# Shaping an antibody against a Sulfobacillus integrase domain

The target is an AP2-like integrase N-terminal domain-containing protein from Sulfobacillus, possibly just one domain of it. Its modelled binding site spans a helix, a neighbouring strand and two loops.

Target sequence: MSKRPKDPYAVEPRKLDSGRWKGRVVRYDPDTGKRREMTQTFDTKKDAKNWAEKEAAQYREDPQRTPLAKKR

Starting antibody Fv: VH: QVQLVQSGAEVKKPGASVKVSCKASGYTFTSYRMNWVRQAPGQGLEWMGEIDPMFGVTYYDEKFQGRVTMTRDTSISTAYMELSRLRSDDTAVYYCARLSFGSKRGLDYWGQGTTVTVSS VL: DIQMTQSPSFLSASVGDRVTITCRASQSVYNYLAWYQQKPEKAPKRLIYKASTLQSGVPSRFSGSGSGTEFTLTISSLQPEDFATYYCQQSRYEPSTFGQGTKLEIK

The predicted pose of the binder on its target:
């Protein structure tokens, strides 16, 4: 049986030069164990944080899921 | 009960745009991603993209990037898919479908479909 | 993109037959696999998710098995109402992709 990947987690949002906020979530590749950071840009810190927390919870439920990188 | 009701059939000329609506009821609209899937006549199902209606975040298949826009209005629990610069090979039935929590569960409820015909 | 290949593309069978439809993924999708039934001029209906979990309200003659790259949908005793096209869908990778479909006709 393949190893269970390490648990995903939300990272504190980063403020961008534009004044917008980068939401950040970390997951681990289920095949290689490599750390992957998924990001999304929002107008508010609150939305960036809440998005990252929701995404972490979804990856915890679906640890092998591999979504597309999002463009704005 | 969960229901997805889509807007009516459309006939368009090449180069035009179409915007299909999908009104959700019977569940918390912002808790589930909405997918859009199309089916050309006699052909299989083709995933177009999805929207997380809580945040308005979208993910598109690359073949539609630049031509598709997915939006929503949470006040009326409605998702929208707009496809621009239509071509005859965009003739298809367009479905909205709800992604169940966790992608392993797939698309649990589907709209009735909206036929879009693109002809000269 | 993950290619999903169904076989056969077309199947003719009699009422009462045991029918098996297969779906092969170009790389592992673990159990991120769903099966759908679509009747003419209707939206697809989910039959199975997580590769083998039967949707509530779907008759028990339907079953799914497999993981990774090879999956099967089985109808243990074909009924007249099972005439339809069947699709598999992987949802491990985006874009999510469907198999090309298997049209099942009743003899």
């Amino acid at each position: 049986m393949s190893k269970r990947p390490k648990d995903p987690y939300a990272v504190e949002p980063r403020k961008l030069d534009s004044g917008r906020w980068k939401g950040r979530v970390v997951r681990y590749d289920p095949d290689t164990g490599k750390r992957r950071e998924m990001t999304q840009t929002f107008d508010t810190k609150k939305d960036a944080k809440n998005w990252a927390e929701k995404e972490a919870a979804q990856y915890r439920e679906d640890p092998q899921r591999t979504p597309l990188a999002k463009k704005r | 009960q969960v229901q997805l009701v889509q807007s009516g059939a459309e006939v368009k000329k090449p180069g035009a745009s179409v915007k299909v609506s999908c009104k959700a009821s019977g569940y918390t609209f912002t808790s589930y991603r909405m997918n859009w899937v199309r089916q050309a006549p006699g052909q299989g199902l083709e995933w177009m993209g999805e929207i997380d209606p809580m945040f308005g975040v979208t993910y598109y298949d690359e073949k539609f990037q630049g031509r598709v826009t997915m939006t929503r209005d949470t006040s009326i629990s409605t998702a929208y898919m707009e496809l621009s610069r239509l071509r005859s090979d965009d003739t298809a039935v367009y479905y909205c479908a709800r992604l169940s929590f966790g992608s392993k569960r797939g698309l649990d409820y589907w709209g009735q479909g909206t036929t879009v015909t693109v002809s000269s | 993109d993950i290619q999903m290949t169904q076989s056969p593309s077309f199947l003719s069978a009699s009422v009462g037959d045991r029918v098996t439809i297969t779906c092969r993924a170009s790389q592992s999708v673990y159990n991120y696999l769903a099966w759908y039934q679509q009747k003419p001029e209707k939206a697809p209906k989910r039959l199975i998710y997580k590769a083998s979990t039967l949707q509530s309200g779907v008759p028990s003659r339907f079953s799914g098995s497999g993981s990774g790259t090879e999956f099967t949908l089985t109808i243990s005793s074909l009924q007249p109402e099972d005439f339809a096209t069947y699709y598999c869908q992987q949802s491990r990778y985006e874009p999510s992709t469907f198999g090309q479909g298997t049209k099942l006709e009743i003899k």

Binder residues carry HC (heavy chain) or LC (light chain), and unprefixed residues are the target's. Numbering is sequential along each chain. Every structure and effect on binding here is a computed prediction, not a measurement.

Initially, HC F55 rests against target F42, N50, W51 and K54, and HC V57 against Q40 and F42. Salt bridges join HC R33 to E55, HC D52 to K54, LC R92 to D31 and LC E94 to R65. Each variant is compared with the parent sequence, the best design so far, and replaces it only by scoring above it.

## 1. LC E94F

What does LC E94F do in CDR-L3? Predicted affinity falls steeply. The glutamate pairs with target R65, lies against P67 and L68, and shares a backbone hydrogen bond with T66. Phenylalanine cannot balance arginine's charge, which may be why the variant has no reliable placement.

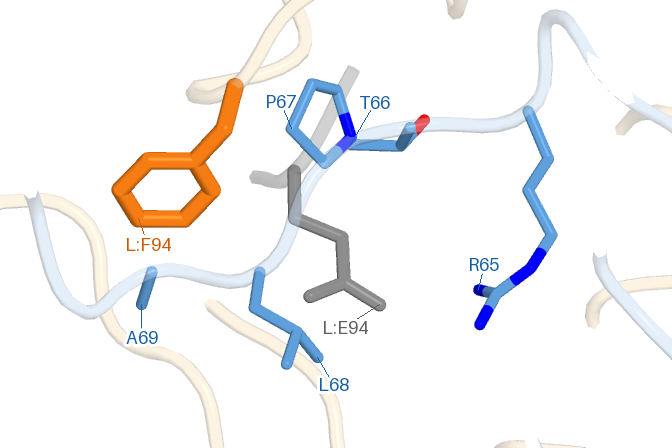
LC E94F near target R65, T66, P67 and L68, with the old side chain gray, the new orange and target residues blue. Throughout, dashed lines are the polar contacts of just the one model drawn; the text counts only contacts that most of the models share.

## 2. HC F55H, HC V57E

How do HC F55H and HC V57E fare in CDR-H2? The variant scores far below the parent sequence, and its position is uncertain. Both original side chains are nonpolar and cover the patch around target F42. A polar ring and an acid are probably costly to bury there.

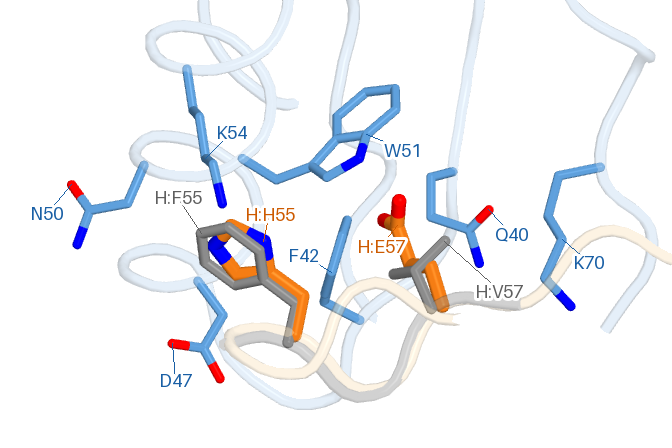
HC F55H and HC V57E, overlaid on the parent's pose, near target Q40, F42 and W51.

## 3. HC F55H, HC Y59I

What if HC F55H comes with HC Y59I, also in CDR-H2? Predicted binding is again greatly reduced, with no convincing complex. HC Y59 only grazes target W51, E55 and K70, so suspicion falls on replacing the well-packed phenylalanine, though neither mutation is tested alone.

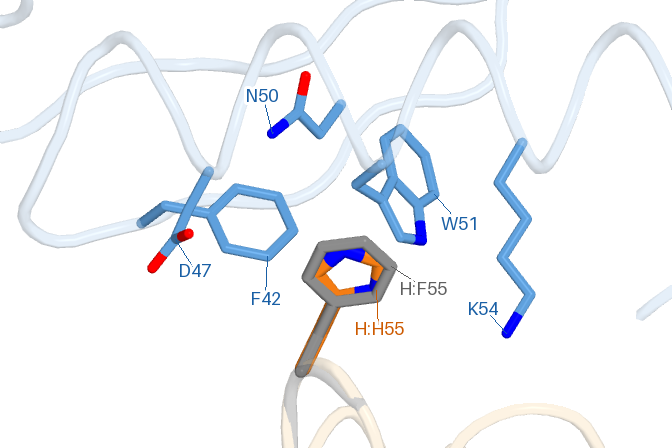
HC F55H, overlaid on the parent's pose, near target F42, N50, W51 and K54.

## 4. HC D52W, HC T58Q, LC Y30N

What follows from HC D52W and HC T58Q in CDR-H2, plus LC Y30N in CDR-L1? Predicted affinity falls sharply. In the parent, HC D52 pairs with target K54, LC Y30 hydrogen-bonds to D31 and leans on Q64, and HC T58 has no consistent partner. The new geometry is unresolved, but lost charge pairing, tryptophan's bulk and asparagine's shorter reach could all contribute.

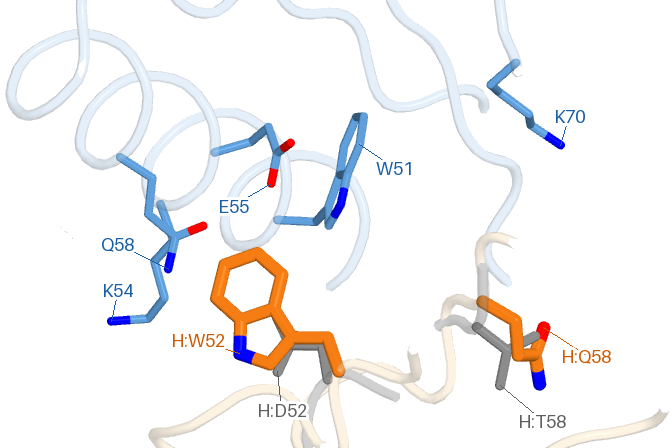
HC D52W and HC T58Q near target W51, K54 and E55.

## 5. HC M54E, LC S91N

Where do HC M54E in CDR-H2 and LC S91N in CDR-L3 leave us? Predicted binding is improved, and both are carried forward. Methionine only brushes target K54, whereas glutamate forms a salt bridge with it. LC N91 just reaches R65, where serine had no steady contact.

The backbones of HC T30 and HC G102 also gain hydrogen bonds to K54 and D62 respectively, while LC E94 slips off L68. The added charge pair is a plausible cause, but it is not isolated.

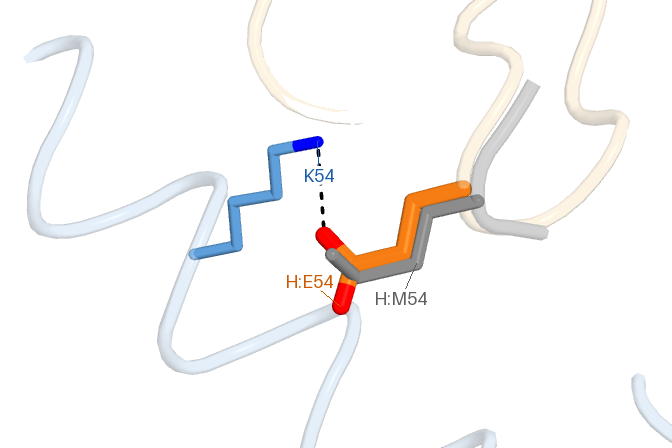
HC M54E beside target K54.

## 6. LC Y30E, LC Y32W, LC E94D

What about LC Y30E and LC Y32W in CDR-L1, with LC E94D in CDR-L3? This variant scores far below its parent and cannot be placed reliably. Both tyrosines pack against and hydrogen-bond to target Q64, and neither replacement offers their hydroxyl-tipped ring. Aspartate keeps the charge of LC E94 but, one carbon shorter, may reach R65 poorly.

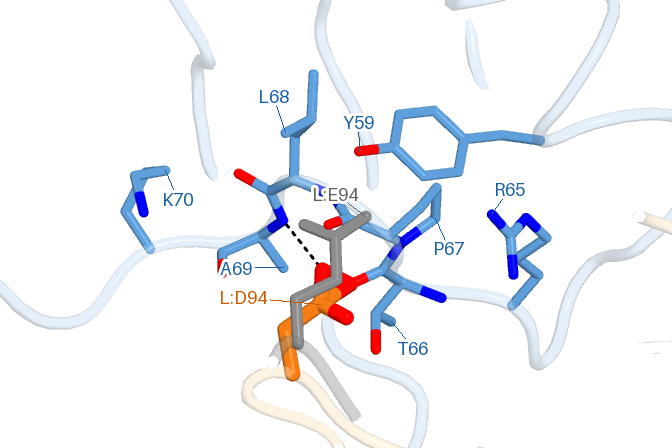
LC E94D near target R65, T66 and P67.

## 7. HC R33S, HC F55M, HC G102K

What happens with one mutation in each heavy-chain CDR: HC R33S, HC F55M and HC G102K? Predicted binding is severely reduced, leaving no trustworthy pose. Serine cannot reproduce arginine's salt bridge to target E55, and methionine lacks a flat face for F42 and W51. Lysine may also restrict the glycine backbone that bonds to D62.

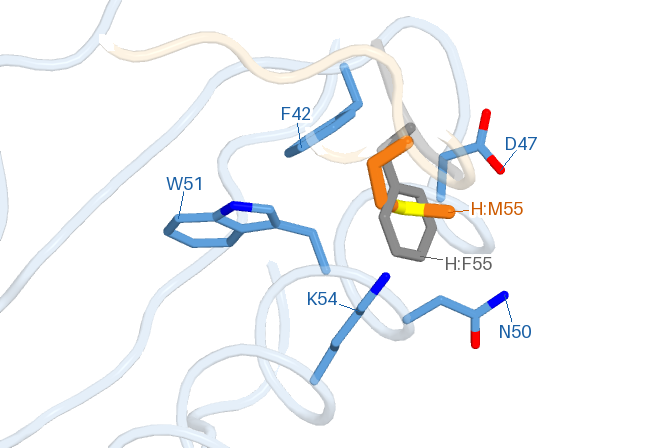
HC F55M near target F42, N50, W51 and K54.

## 8. HC E54M, LC Y93F, LC E94P

How does reverting with HC E54M play out alongside LC Y93F and LC E94P in CDR-L3? Predicted affinity falls a long way. The mutated glutamates' salt bridges to target K54 and R65 disappear, and proline merely skims T66 and P67. LC F93 keeps T66 but loses L68. The missing charge pairs likely outweigh a regained hydrogen bond from LC Y30 to D31.

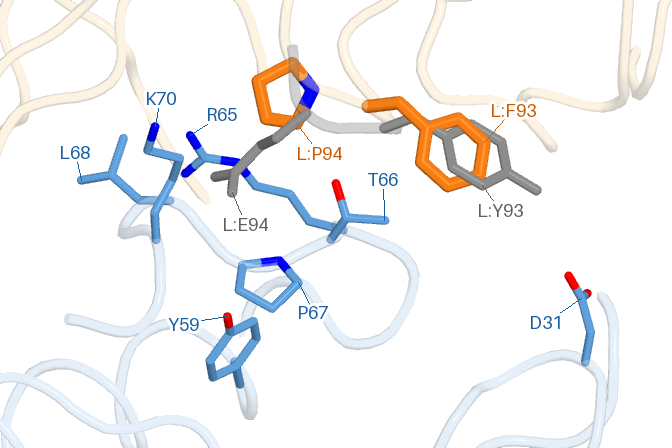
LC E94P and LC Y93F near target R65, T66, P67 and L68.

## 9. HC F55N, HC V57H

Back in CDR-H2, what do you expect from HC F55N and HC V57H? The pair scores far below the parent sequence, with no dependable binding mode. Polar side chains again replace those covering target Q40, F42 and W51, which suggests this patch prefers nonpolar packing to extra hydrogen-bonding groups.

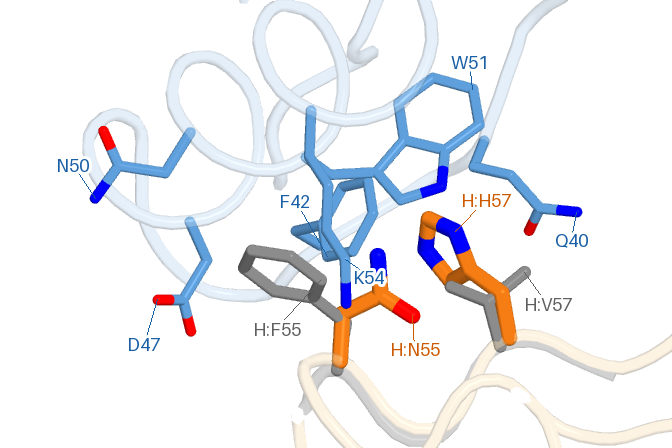
HC F55N and HC V57H, overlaid on the parent's pose, near target Q40, F42 and W51.

## 10. HC Y59F, HC S103G, LC Y93F

What comes of removing hydroxyls with HC Y59F in CDR-H2, HC S103G in CDR-H3 and LC Y93F in CDR-L3? Predicted affinity rises, and all three join the parent sequence. HC F59 trades faint contacts with target Q40, W51 and E55 for a faint one with L68. HC G103 newly brushes E61 and D62, and LC F93 holds T66 while releasing L68.

These small shifts do not explain the gain, though hydrogen bonds added from LC Y30 to D31 and LC Y32 to Q64 may help. LC Y93F also appears in variant 8, so it was probably not the main problem there.

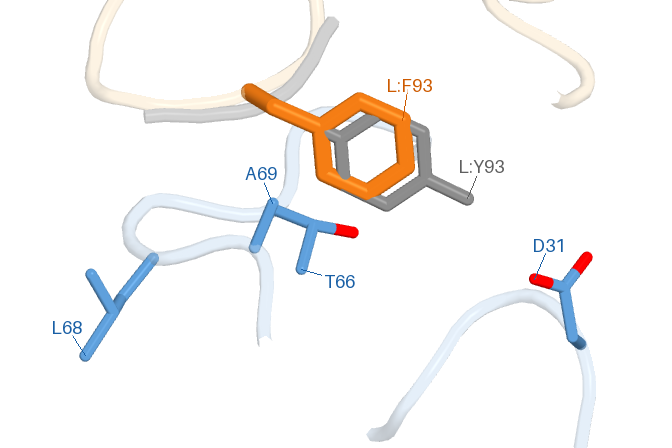
LC Y93F near target D31, T66 and L68.

## 11. HC D52N, LC Y30R, LC Y32R

Which way does added positive charge take us, through HC D52N in CDR-H2 and LC Y30R and LC Y32R in CDR-L1? Predicted binding is strongly reduced. The arginines form salt bridges with target D31 and D62, but give up the tyrosines' hold on Q64. HC N52 loses the salt bridge to K54, and hydrogen bonds from HC T30 to K54 and LC R92 to T66 also vanish. The new charge pairs apparently cannot repay those losses.

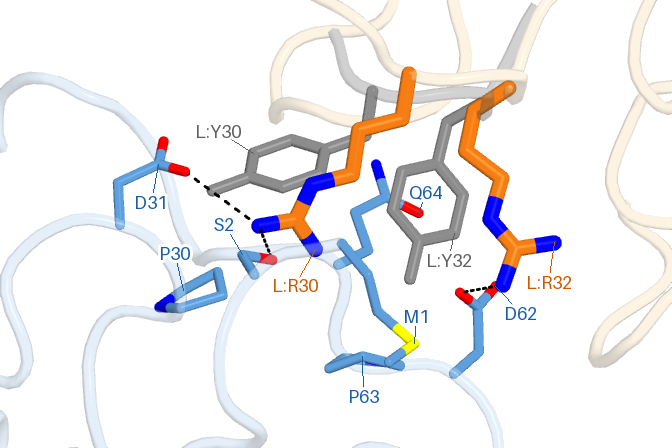
LC Y32R and LC Y30R near target D31, D62 and Q64.

## 12. HC R33N, HC F55V, LC F93L

How about HC R33N in CDR-H1, HC F55V in CDR-H2 and LC F93L in CDR-L3? The result scores far below the parent, and its docking is uncertain. Asparagine has no charge to offer target E55, while smaller aliphatic groups replace the rings against W51 and T66. Being hydrophobic may not suffice at HC 55, although the accompanying mutations cloud that inference.

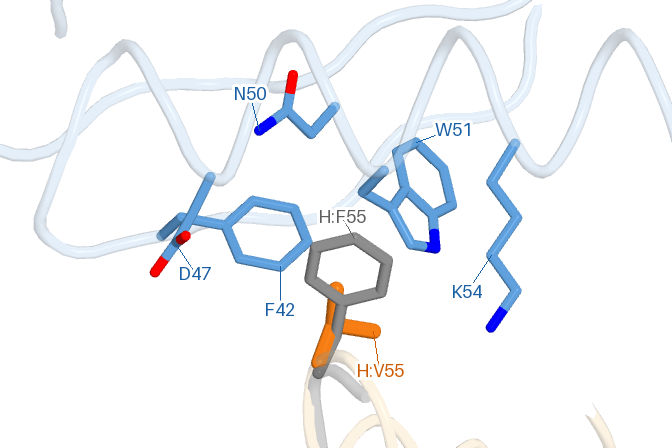
HC F55V, overlaid on the parent's pose, near target F42, N50, W51 and K54.

## 13. HC K104G

What does HC K104G do alone in CDR-H3? Predicted binding is improved, and the mutation is kept. Lysine has no stable partner, whereas the glycine backbone hydrogen-bonds to target D62. Nearby, HC F101 settles against A57 and E61, and the HC G102 backbone bonds to Q58, which HC R33 releases.

HC R105 also leaves target R65, giving up packing but easing a like-charge encounter. Glycine's flexibility probably lets the whole loop fit more closely.

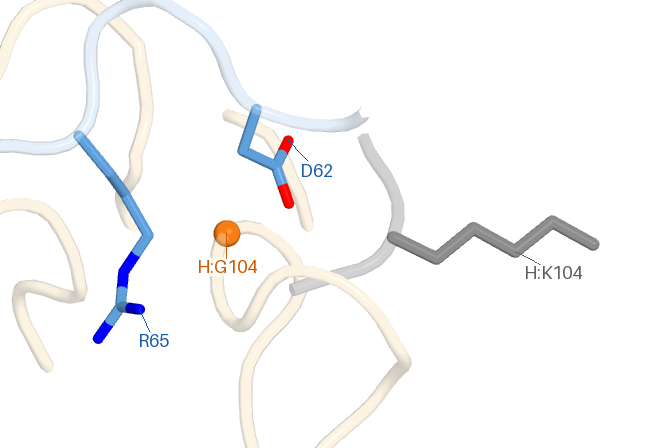
HC K104G near target D62 and R65, with the previous binder overlaid on the new pose.

## 14. HC V57S

And HC V57S by itself in CDR-H2? Predicted affinity falls. Valine packs against target Q40 and F42, while serine only glances off Q40. The smaller, polar side chain likely leaves F42 less covered, and here the cost belongs to a single mutation.

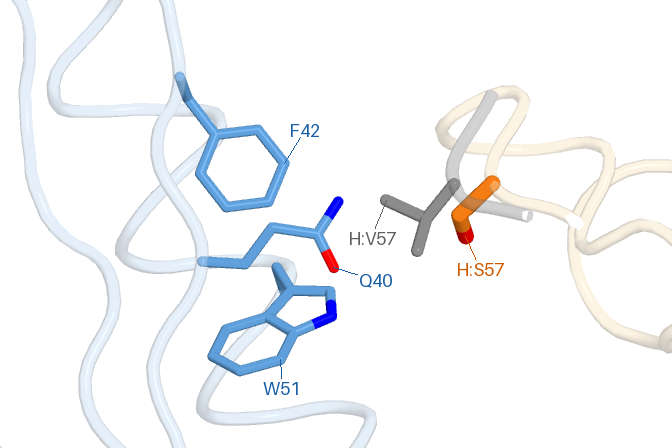
HC V57S near target Q40, F42 and W51.

## 15. HC R33D, LC Y32H

What is the effect of HC R33D in CDR-H1 with LC Y32H in CDR-L1? Predicted binding is heavily reduced, and no clear arrangement emerges. The parent's arginine sits near the like-charged target R65 but pairs with E55, which aspartate would probably repel. Histidine may also fail to match tyrosine's packing across D62, Q64 and R65 or its bond to the Q64 backbone.

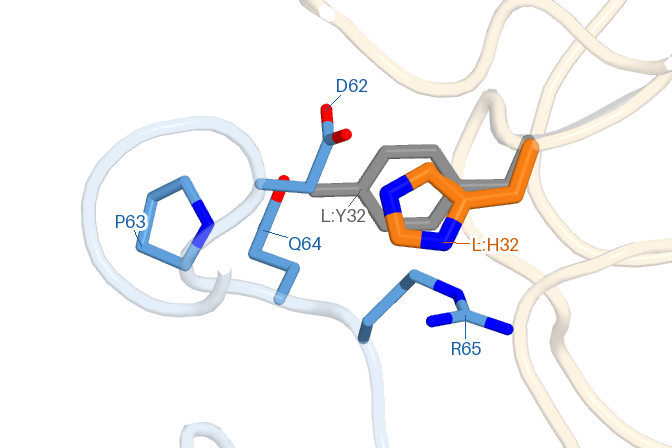
LC Y32H, overlaid on the parent's pose, near target D62, Q64 and R65.

## What this target wants

The best design is variant 13, which scores far above the start and has a confidently predicted interface. It carries HC M54E, HC Y59F, HC S103G, HC K104G, LC S91N and LC Y93F.

Final sequence: VH: QVQLVQSGAEVKKPGASVKVSCKASGYTFTSYRMNWVRQAPGQGLEWMGEIDPEFGVTFYDEKFQGRVTMTRDTSISTAYMELSRLRSDDTAVYYCARLSFGGGRGLDYWGQGTTVTVSS VL: DIQMTQSPSFLSASVGDRVTITCRASQSVYNYLAWYQQKPEKAPKRLIYKASTLQSGVPSRFSGSGSGTEFTLTISSLQPEDFATYYCQQNRFEPSTFGQGTKLEIK

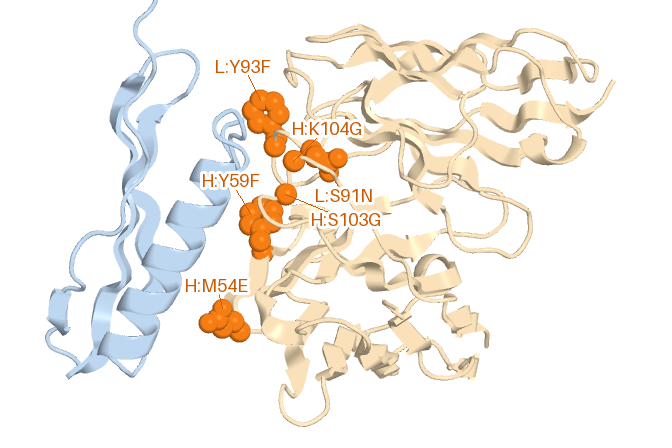
The final complex, with the target pale blue, the binder pale orange and side chains changed from the start as orange spheres.

On the helix and strand, the predictions favor nonpolar packing bordered by matched charges. That means phenylalanine at HC 55 against target F42 and W51, valine at HC 57, acids at HC 52 and HC 54 for K54, and arginine at HC 33 for E55.

Along the target's loops, they favor tyrosines at LC 30 and LC 32 around Q64, a ring at LC 93 on T66, and glutamate at LC 94 for R65. LC R92, never mutated, pairs with D31. In CDR-H3, glycines at HC 102 to 104 offer backbone hydrogen bonds to Q58, D62 and R65, beside HC F101 on the helix.

The predictions disfavor polar residues over F42, removing established salt bridges, and trading the CDR-L1 tyrosines for charged side chains. Only the preferences at HC 57 and HC 104 and the cost of LC E94F rest on single mutations; the rest is inferred from combined mutations and modelled contacts.